User: What surface does this minibinder cover on its target, a hemerythrin-like domain-containing protein from Sphingomonas?

Target: MRALMQEHRALCEAPSPDSQALGHIRWRLAHCSRQRMTFLHDVVFAAAERHADVPGAADMLSYKAALPAYRQRISTFLARWPMDAIIAEWNLYRAESARFRPQIHRMLQTEDLFLSRLESGLATSGRIEPQRPTIALQAR

Starting binder: MNQDQRVLKRILKKFAEEVLENAPTMTPAEKEYYKKMLPKIRKGYRLFSGPDDPESERLLEEVAKALA

Here is the predicted structure of the unmutated complex.
């Protein structure tokens, strides 16, 4: 995700739009975003829900609850900027992309922090898991 | 290894612990839950894989056998 955002930023530094490169990077960003949403919902949020007593699970589930608002802001930006508008209003698009980019970086920083907390909580859950039964391990 | 890979590996370890320790006593409904989860974890692993991780590959194979 971040590497693709850096490529998009580099294209926005040019004085004129490279429409082929912009179309390609925007498709790659959309594809990567869809894959990341599938991973978060199918694997990460599912794990946080199953291990809700683990430290960091509540934070990750709070991120799940906030995600629709983030996605709505992204969707609004994308709907504002079809390729023909980008080409027609290049300097405005560059300026609005530059204002929007920090918002995406803050979202990704929050995600990274909460992923780190969940990872740590899952790593130590056998020692600090008062609500989740370890009966399967004990029943051996 | 990046953070996505670390969290995925922890999720895989927890998933494997549950399956391998509980497989002899799982209900069909419990087995179906884990059977649905396994391809999602495997897909996540392929999407965010960095260097080869033989431990994770072995755990995925062992879980698949236990759910068969």
């Amino acid at each position: 995700m971040r590497a693709l955002m850096q490529e998009h930023r580099a294209l926005c530094e040019a004085p004129s739009p490279d429409s082929q490169a912009l179309g390609h990077i925007r498709w790659r960003l959309a594809h990567c975003s869809r894959q990341r949403m599938t991973f978060l919902h199918d694997v990460v949020f599912a794990a946080a829900e199953r291990h809700a007593d683990v430290p960091g699970a509540a934070d990750m589930l709070s991120y799940k609850a906030a995600l629709p608002a983030y996605r709505q802001r992204i969707s609004t930006f994308l709907a504002r900027w079809p390729m023909d508008a980008i080409i027609a209003e290049w300097n405005l698009y560059r300026a609005e992309s530059a204002r929007f980019r920090p918002q995406i970086h803050r979202m990704l920083q929050t995600e990274d922090l909460f992923l780190s907390r969940l990872e740590s909580g899952l790593a130590t859950s056998g020692r600090i898991e008062p609500q989740r039964p370890t009966i399967a391990l004990q029943a051996r | 290894m990046n953070q996505d890979q670390r969290v995925l590996k922890r999720i895989l370890k927890k998933f494997a612990e549950e399956v391998l320790e509980n497989a002899p006593t799982m209900t069909p409904a419990e087995k179906e839950y884990y059977k649905k989860m396994l391809p999602k974890i495997r897909k996540g692993y392929r999407l965010f894989s960095g260097p080869d991780d033989p431990e994770s590959e072995r755990l995925l194979e062992e879980v698949a056998k236990a759910l068969a």

Advisor: It lays two helices across a mostly helical surface, where the target's hydrophobic Phe39, Val43, Leu115 and Leu122 lie among the charged Asp42, Arg50 and Glu119. Every structure and binding outcome here is computed, not measured.

User: Does valine in place of the binder's Lys40 sacrifice binding strength?

Advisor: Yes, predicted strength falls sharply. Lys40, in the second helix, rests against the target's Asp42, and with valine no reliable binding pose emerges. Valine may lack the reach and charge that suit this acidic neighbor.

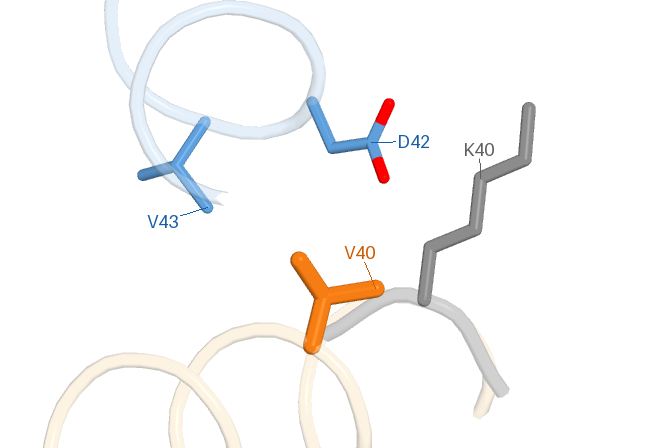
Valine in place of Lys40 near target Asp42 and Val43, with the old side chain gray, the new one orange and target residues blue. Dashes in these pictures mark polar contacts in a single prediction; some don't hold up in repeat predictions, and the text doesn't count them.

User: Is binding impaired by arginine in place of Lys14, Lys43 and Leu47, plus glutamine in place of Glu18?

Advisor: Yes, severely in the prediction, which finds no dependable pose. Originally, Lys14 meets target Leu122 and Ser125, Glu18 pairs with target Arg50 and His51, Lys43 grazes target Thr38, and Leu47 touches target Gln35. No single replacement can be blamed.

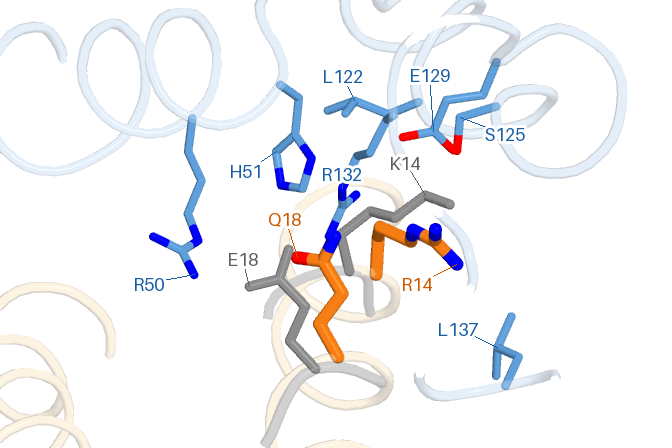
Arginine in place of Lys14 and glutamine in place of Glu18, overlaid on the earlier pose near target Arg50, His51, Leu122 and Ser125.

User: How does isoleucine in place of Glu21 look for binding?

Advisor: Poor; predicted binding deteriorates greatly. Neither side chain at this first-helix position holds a lasting target contact, and the binder even gains contacts elsewhere, so the contacts don't explain the loss.

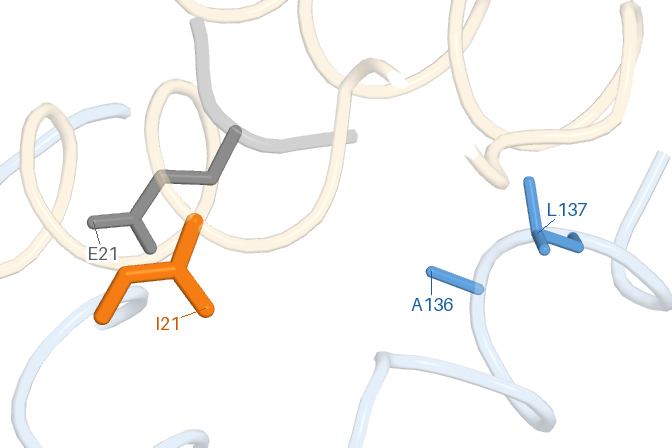
Isoleucine in place of Glu21, with target Ala136 and Leu137.

User: Would a variant with phenylalanine in place of Tyr34 outcompete the best design so far?

Advisor: No, it is expected to lose by a wide margin. Tyr34, in the second helix, hydrogen-bonds to target Arg50. Phenylalanine keeps the ring but lacks the hydroxyl, which may be why the pose becomes uncertain.

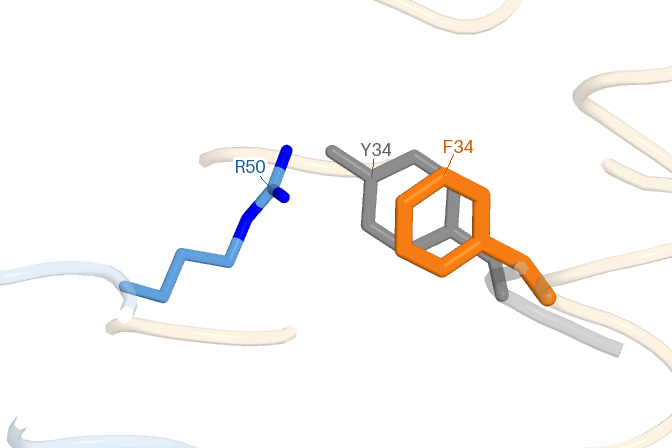
Phenylalanine in place of Tyr34, overlaid on the earlier pose near target Arg50.

User: Is a variant with arginine in place of Lys40 predicted to bind more strongly?

Advisor: No, predicted binding is far weaker, with no convincing pose. Arginine preserves the positive charge, so charge alone apparently isn't enough beside target Asp42; shape may matter too.

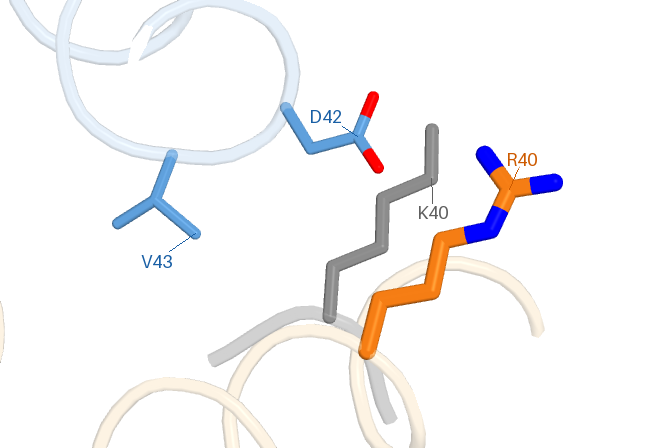
Arginine in place of Lys40, overlaid on the earlier pose near target Asp42 and Val43.

User: Does methionine in place of Glu21 sacrifice binding strength?

Advisor: Yes, much of the predicted strength goes, along with any clear pose. Glu21 has no stable target contact to lose, so the cause may be indirect, perhaps the cost of making a polar position hydrophobic.

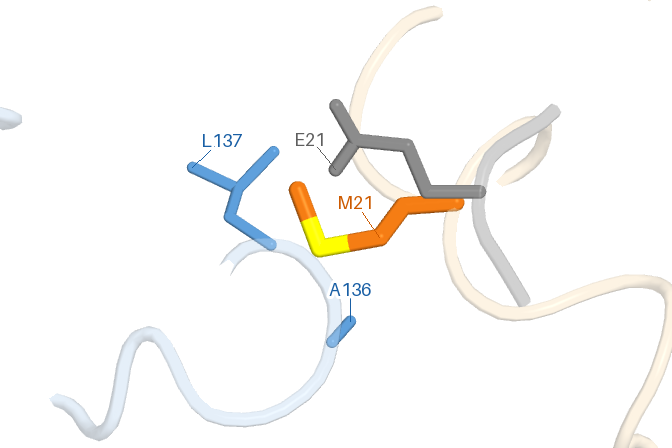
Methionine in place of Glu21, overlaid on the earlier pose with target Ala136 and Leu137.

User: Is binding impaired by leucine in place of Phe48?

Advisor: Yes, modelled binding is badly impaired. Phe48, in the second helix, lies against target Phe39, and with leucine the binder cannot be placed reliably. A smaller, nonaromatic side chain probably cannot reproduce the fit between the two rings.

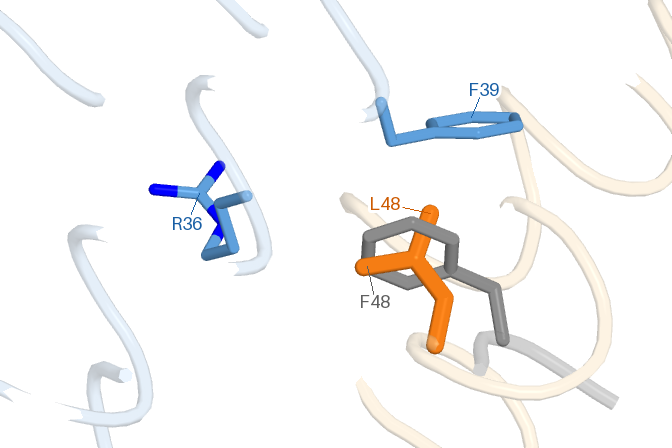
Leucine in place of Phe48, with target Arg36 and Phe39.

User: How does binding look with leucine in place of both Gln3 and Asp4, phenylalanine in place of Lys40 and valine in place of Leu47?

Advisor: Poor; computed binding deteriorates, and the pose shifts. In the first helix, Gln3's hydrogen bond to the backbone of target Asp112 and Asp4's salt bridge to target Arg36 disappear. Leu3 adds target Ser116, while Leu4 meets target Phe39 and Leu115. Phe40 and Val47 keep their predecessors' partners. The individual effects can't be separated.

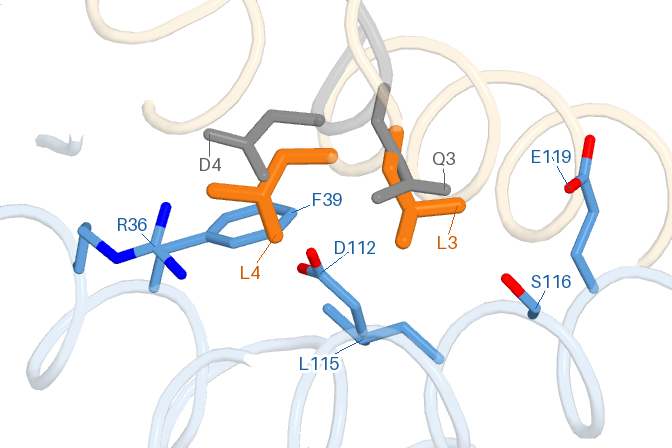
Leucine in place of Gln3 and Asp4, with the old binder overlaid on the new pose near target Arg36, Phe39, Asp112 and Leu115.

User: Would a variant with alanine in place of Arg10 outcompete the best design so far, still the starting binder?

Advisor: Yes, it is predicted to win by a wide margin, and it becomes the best design so far. Arg10, in the first helix, touches target Leu122 and Ala123, whereas Ala10 sits against target Glu119 and Leu122. A small, helix-favoring residue may let the helices fit together more snugly.

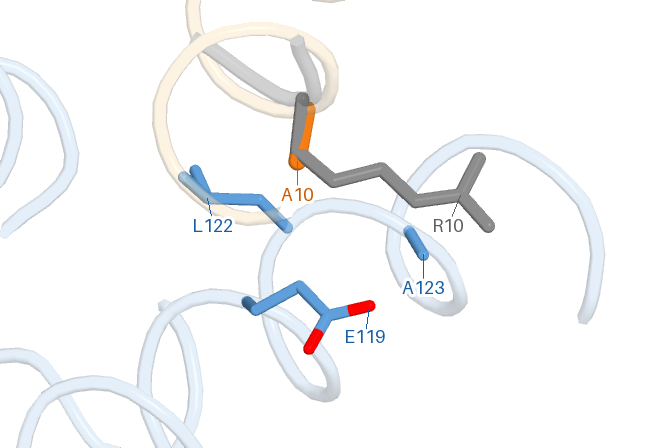
Alanine in place of Arg10, with target Glu119, Leu122 and Ala123.

User: With Ala10 carried forward, is a variant with alanine in place of Lys14 predicted to bind more strongly?

Advisor: No, its modelled binding is far weaker. Lys14, one turn along, now spans target His51 and Leu122, but alanine reaches only His51. The binder's Leu8 and Tyr34 also lose packing against target Phe39 and Arg50, respectively, suggesting that lysine helps seat the wider interface.

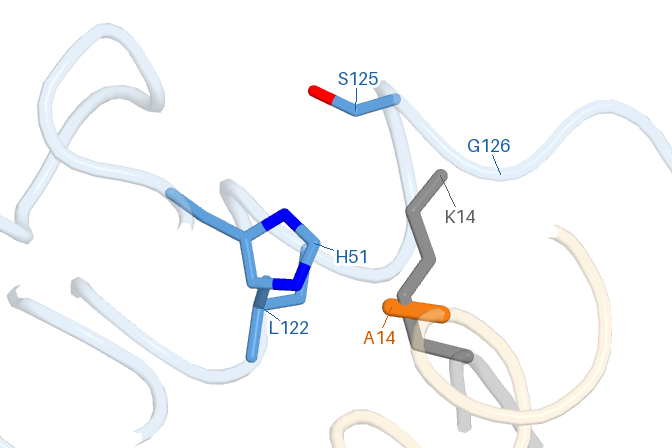
Alanine in place of Lys14, with target His51, Leu122, Ser125 and Gly126.

User: Is strength sacrificed with histidine in place of Ala10, leucine in place of Lys14, tryptophan in place of Tyr34 and glutamine in place of Leu47?

Advisor: Yes, predicted strength drops steeply, and the binder adopts a different pose. His10 and Gln47 gain hydrogen bonds to target Glu119 and Gln35, but Leu14 loses target His51 and Trp34 loses target Arg50. New hydrogen bonds need not make a better interface.

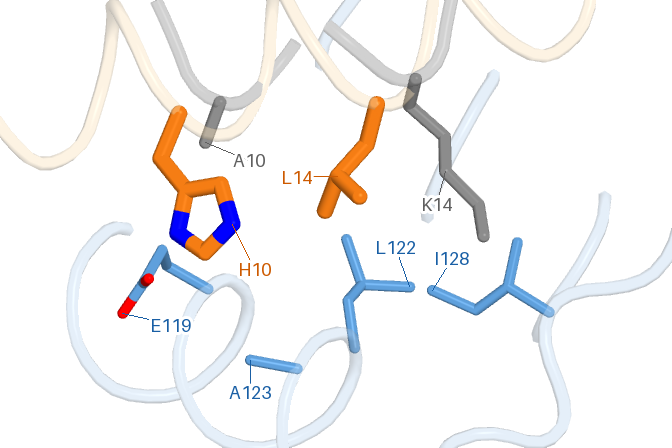
Leucine in place of Lys14 and histidine in place of Ala10, with the old binder overlaid on the new pose near target Glu119 and Leu122.

User: Is binding impaired by tyrosine in place of Gln3?

Advisor: Yes, it is predicted to suffer. Tyrosine touches target Asp112 and Ser116 but gives up the backbone hydrogen bond and the contact with target Leu115. Although binder Val7 picks up target Leu118, the ring may be too bulky here.

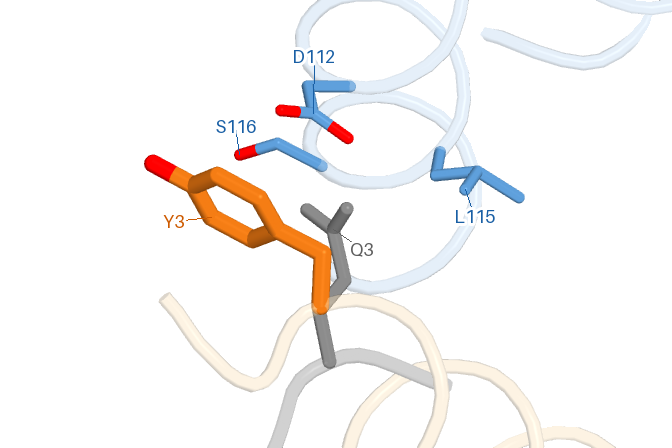
Tyrosine in place of Gln3, with target Asp112, Leu115 and Ser116.

User: How does binding look with valine in place of both Gln3 and Leu47, glutamine in place of Asp4 and alanine in place of Gly44?

Advisor: Promising: predicted binding improves, and all four replacements join the best design so far. Val3 fits against target Asp112, Leu115 and Ser116, and Val47 keeps target Gln35. Gln4, Ala44 and the unchanged Val7 now press on target Phe39, which Gly44 only brushed. Enclosing that ring may outweigh the lost hydrogen bond and salt bridge at binder positions 3 and 4, though no replacement earns the credit alone.

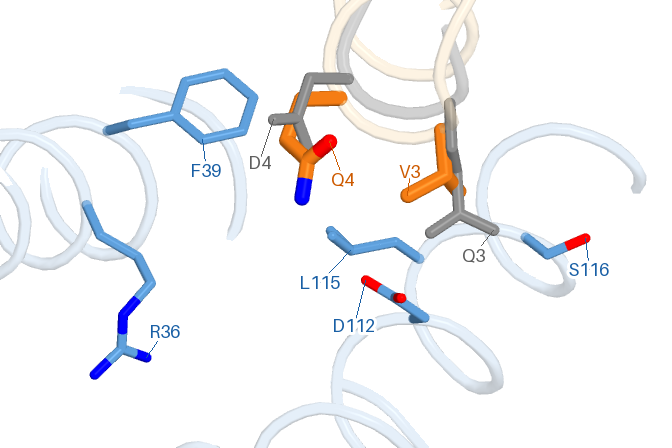
Valine in place of Gln3 and glutamine in place of Asp4, with target Arg36, Phe39, Asp112, Leu115 and Ser116.

User: Would a variant with glutamate in place of Lys43 outcompete that design?

Advisor: Plausibly not; the predictions look evenly matched, so Lys43 stays. It only skims target Thr38 from the second helix, and glutamate makes no lasting contact, which may explain why reversing the charge matters so little.

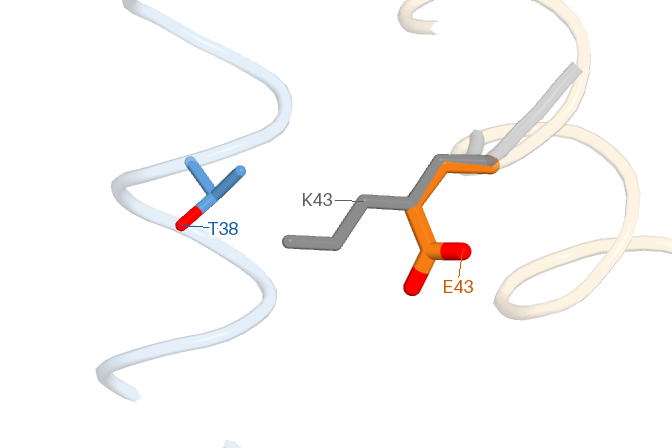
Glutamate in place of Lys43, with target Thr38.

User: Is a variant with arginine in place of Glu17 predicted to bind more strongly?

Advisor: No, computed binding is comparable, so Glu17 stays. Arginine turns a glancing first-helix contact with target Gly126 into a backbone hydrogen bond. On a loop at the site's edge, competition from water may cancel the benefit.

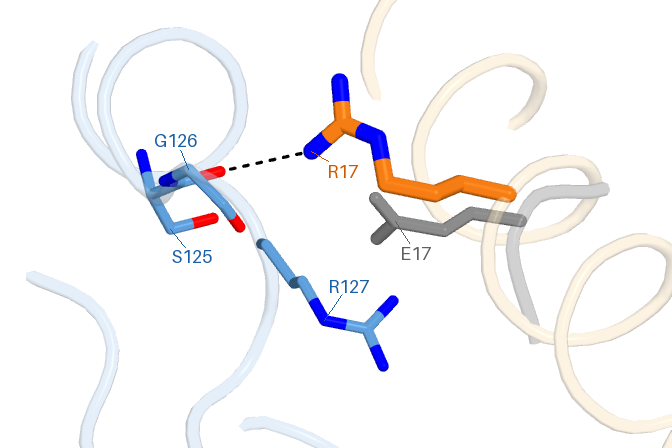
Arginine in place of Glu17, with target Ser125, Gly126 and Arg127.

User: Is strength sacrificed with proline in place of Glu17, glutamate in place of Tyr33, tyrosine in place of Lys40 and leucine in place of Phe48?

Advisor: Yes, the predicted loss is large, and no trustworthy pose remains. Tyr33, Lys40 and Phe48 ordinarily meet target Arg50, Asp42 and Phe39, and proline may disrupt the first helix. Leu48 already fares badly alone in the starting binder, but any of the four could contribute.

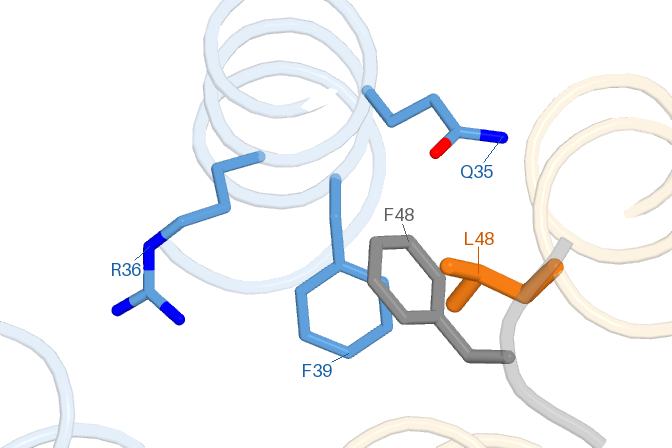
Leucine in place of Phe48, with target Gln35, Arg36 and Phe39.

User: Is binding impaired by asparagine in place of Glu18, serine in place of Glu21, alanine in place of Tyr33 and histidine in place of Tyr34?

Advisor: No, predicted binding is about the same, and these replacements aren't carried forward. Asn18 gives up the salt bridge to target Arg50 and the hydrogen bond to target His51. Ala33 loses target Arg50, binder Met37 loses target Ala46, and Ser21 has no regular partner. His34 keeps the hydrogen bond to target Arg50, which may help, but the contacts don't fully explain this tolerance.

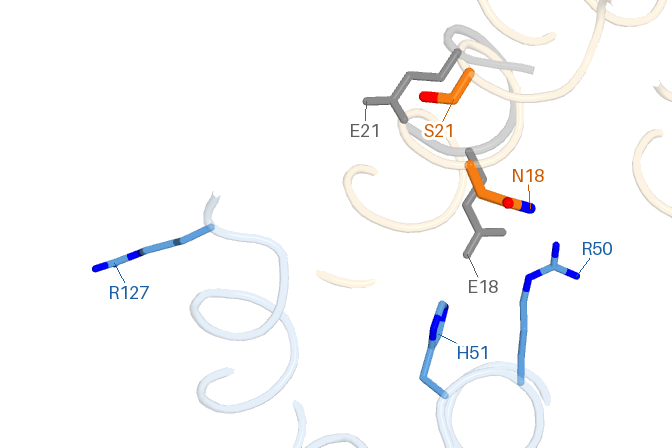
Asparagine in place of Glu18 and serine in place of Glu21, with target Arg50, His51 and Arg127.

User: Which design is best overall?

Advisor: The one carrying Val3, Gln4, Ala10, Ala44 and Val47 has a confidently modelled interface and is predicted to bind far better than the start.

Its sequence is: MNVQQRVLKAILKKFAEEVLENAPTMTPAEKEYYKKMLPKIRKAYRVFSGPDDPESERLLEEVAKALA

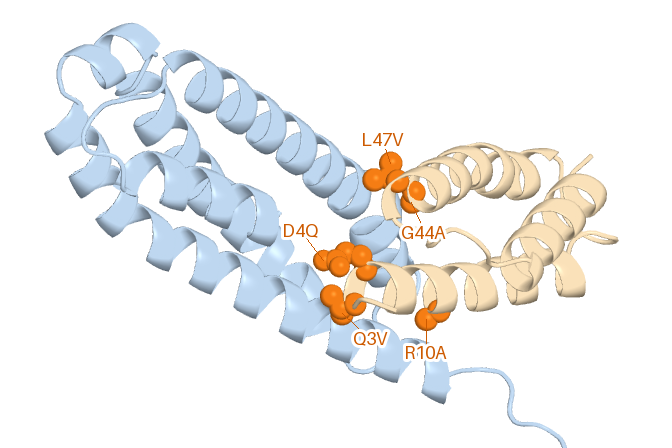
The whole final complex, with the target pale blue, the binder pale orange and side chains that differ from the start as orange spheres.

User: What does this target want from a binder?

Advisor: The predictions favor alanine at binder position 10, against target Glu119 and Leu122, with hydrophobic Val7, Leu8 and Ile11 lining the same helix. They favor surrounding target Phe39, keeping the aromatic Phe48 and adopting Val3, Gln4, Ala44 and Val47 as a group. They also favor lysine at binder positions 14 and 40, and a hydrogen-bonding partner for target Arg50 at 34.

Binder positions 17 and 43 tolerate charge reversal, and 18 and 33 accept smaller residues in at least one combination. The predictions argue against bulk at 10, tyrosine at 3, hydrophobic residues at 21, and even such mild-looking replacements as phenylalanine at 34, arginine at 40 or leucine at 48.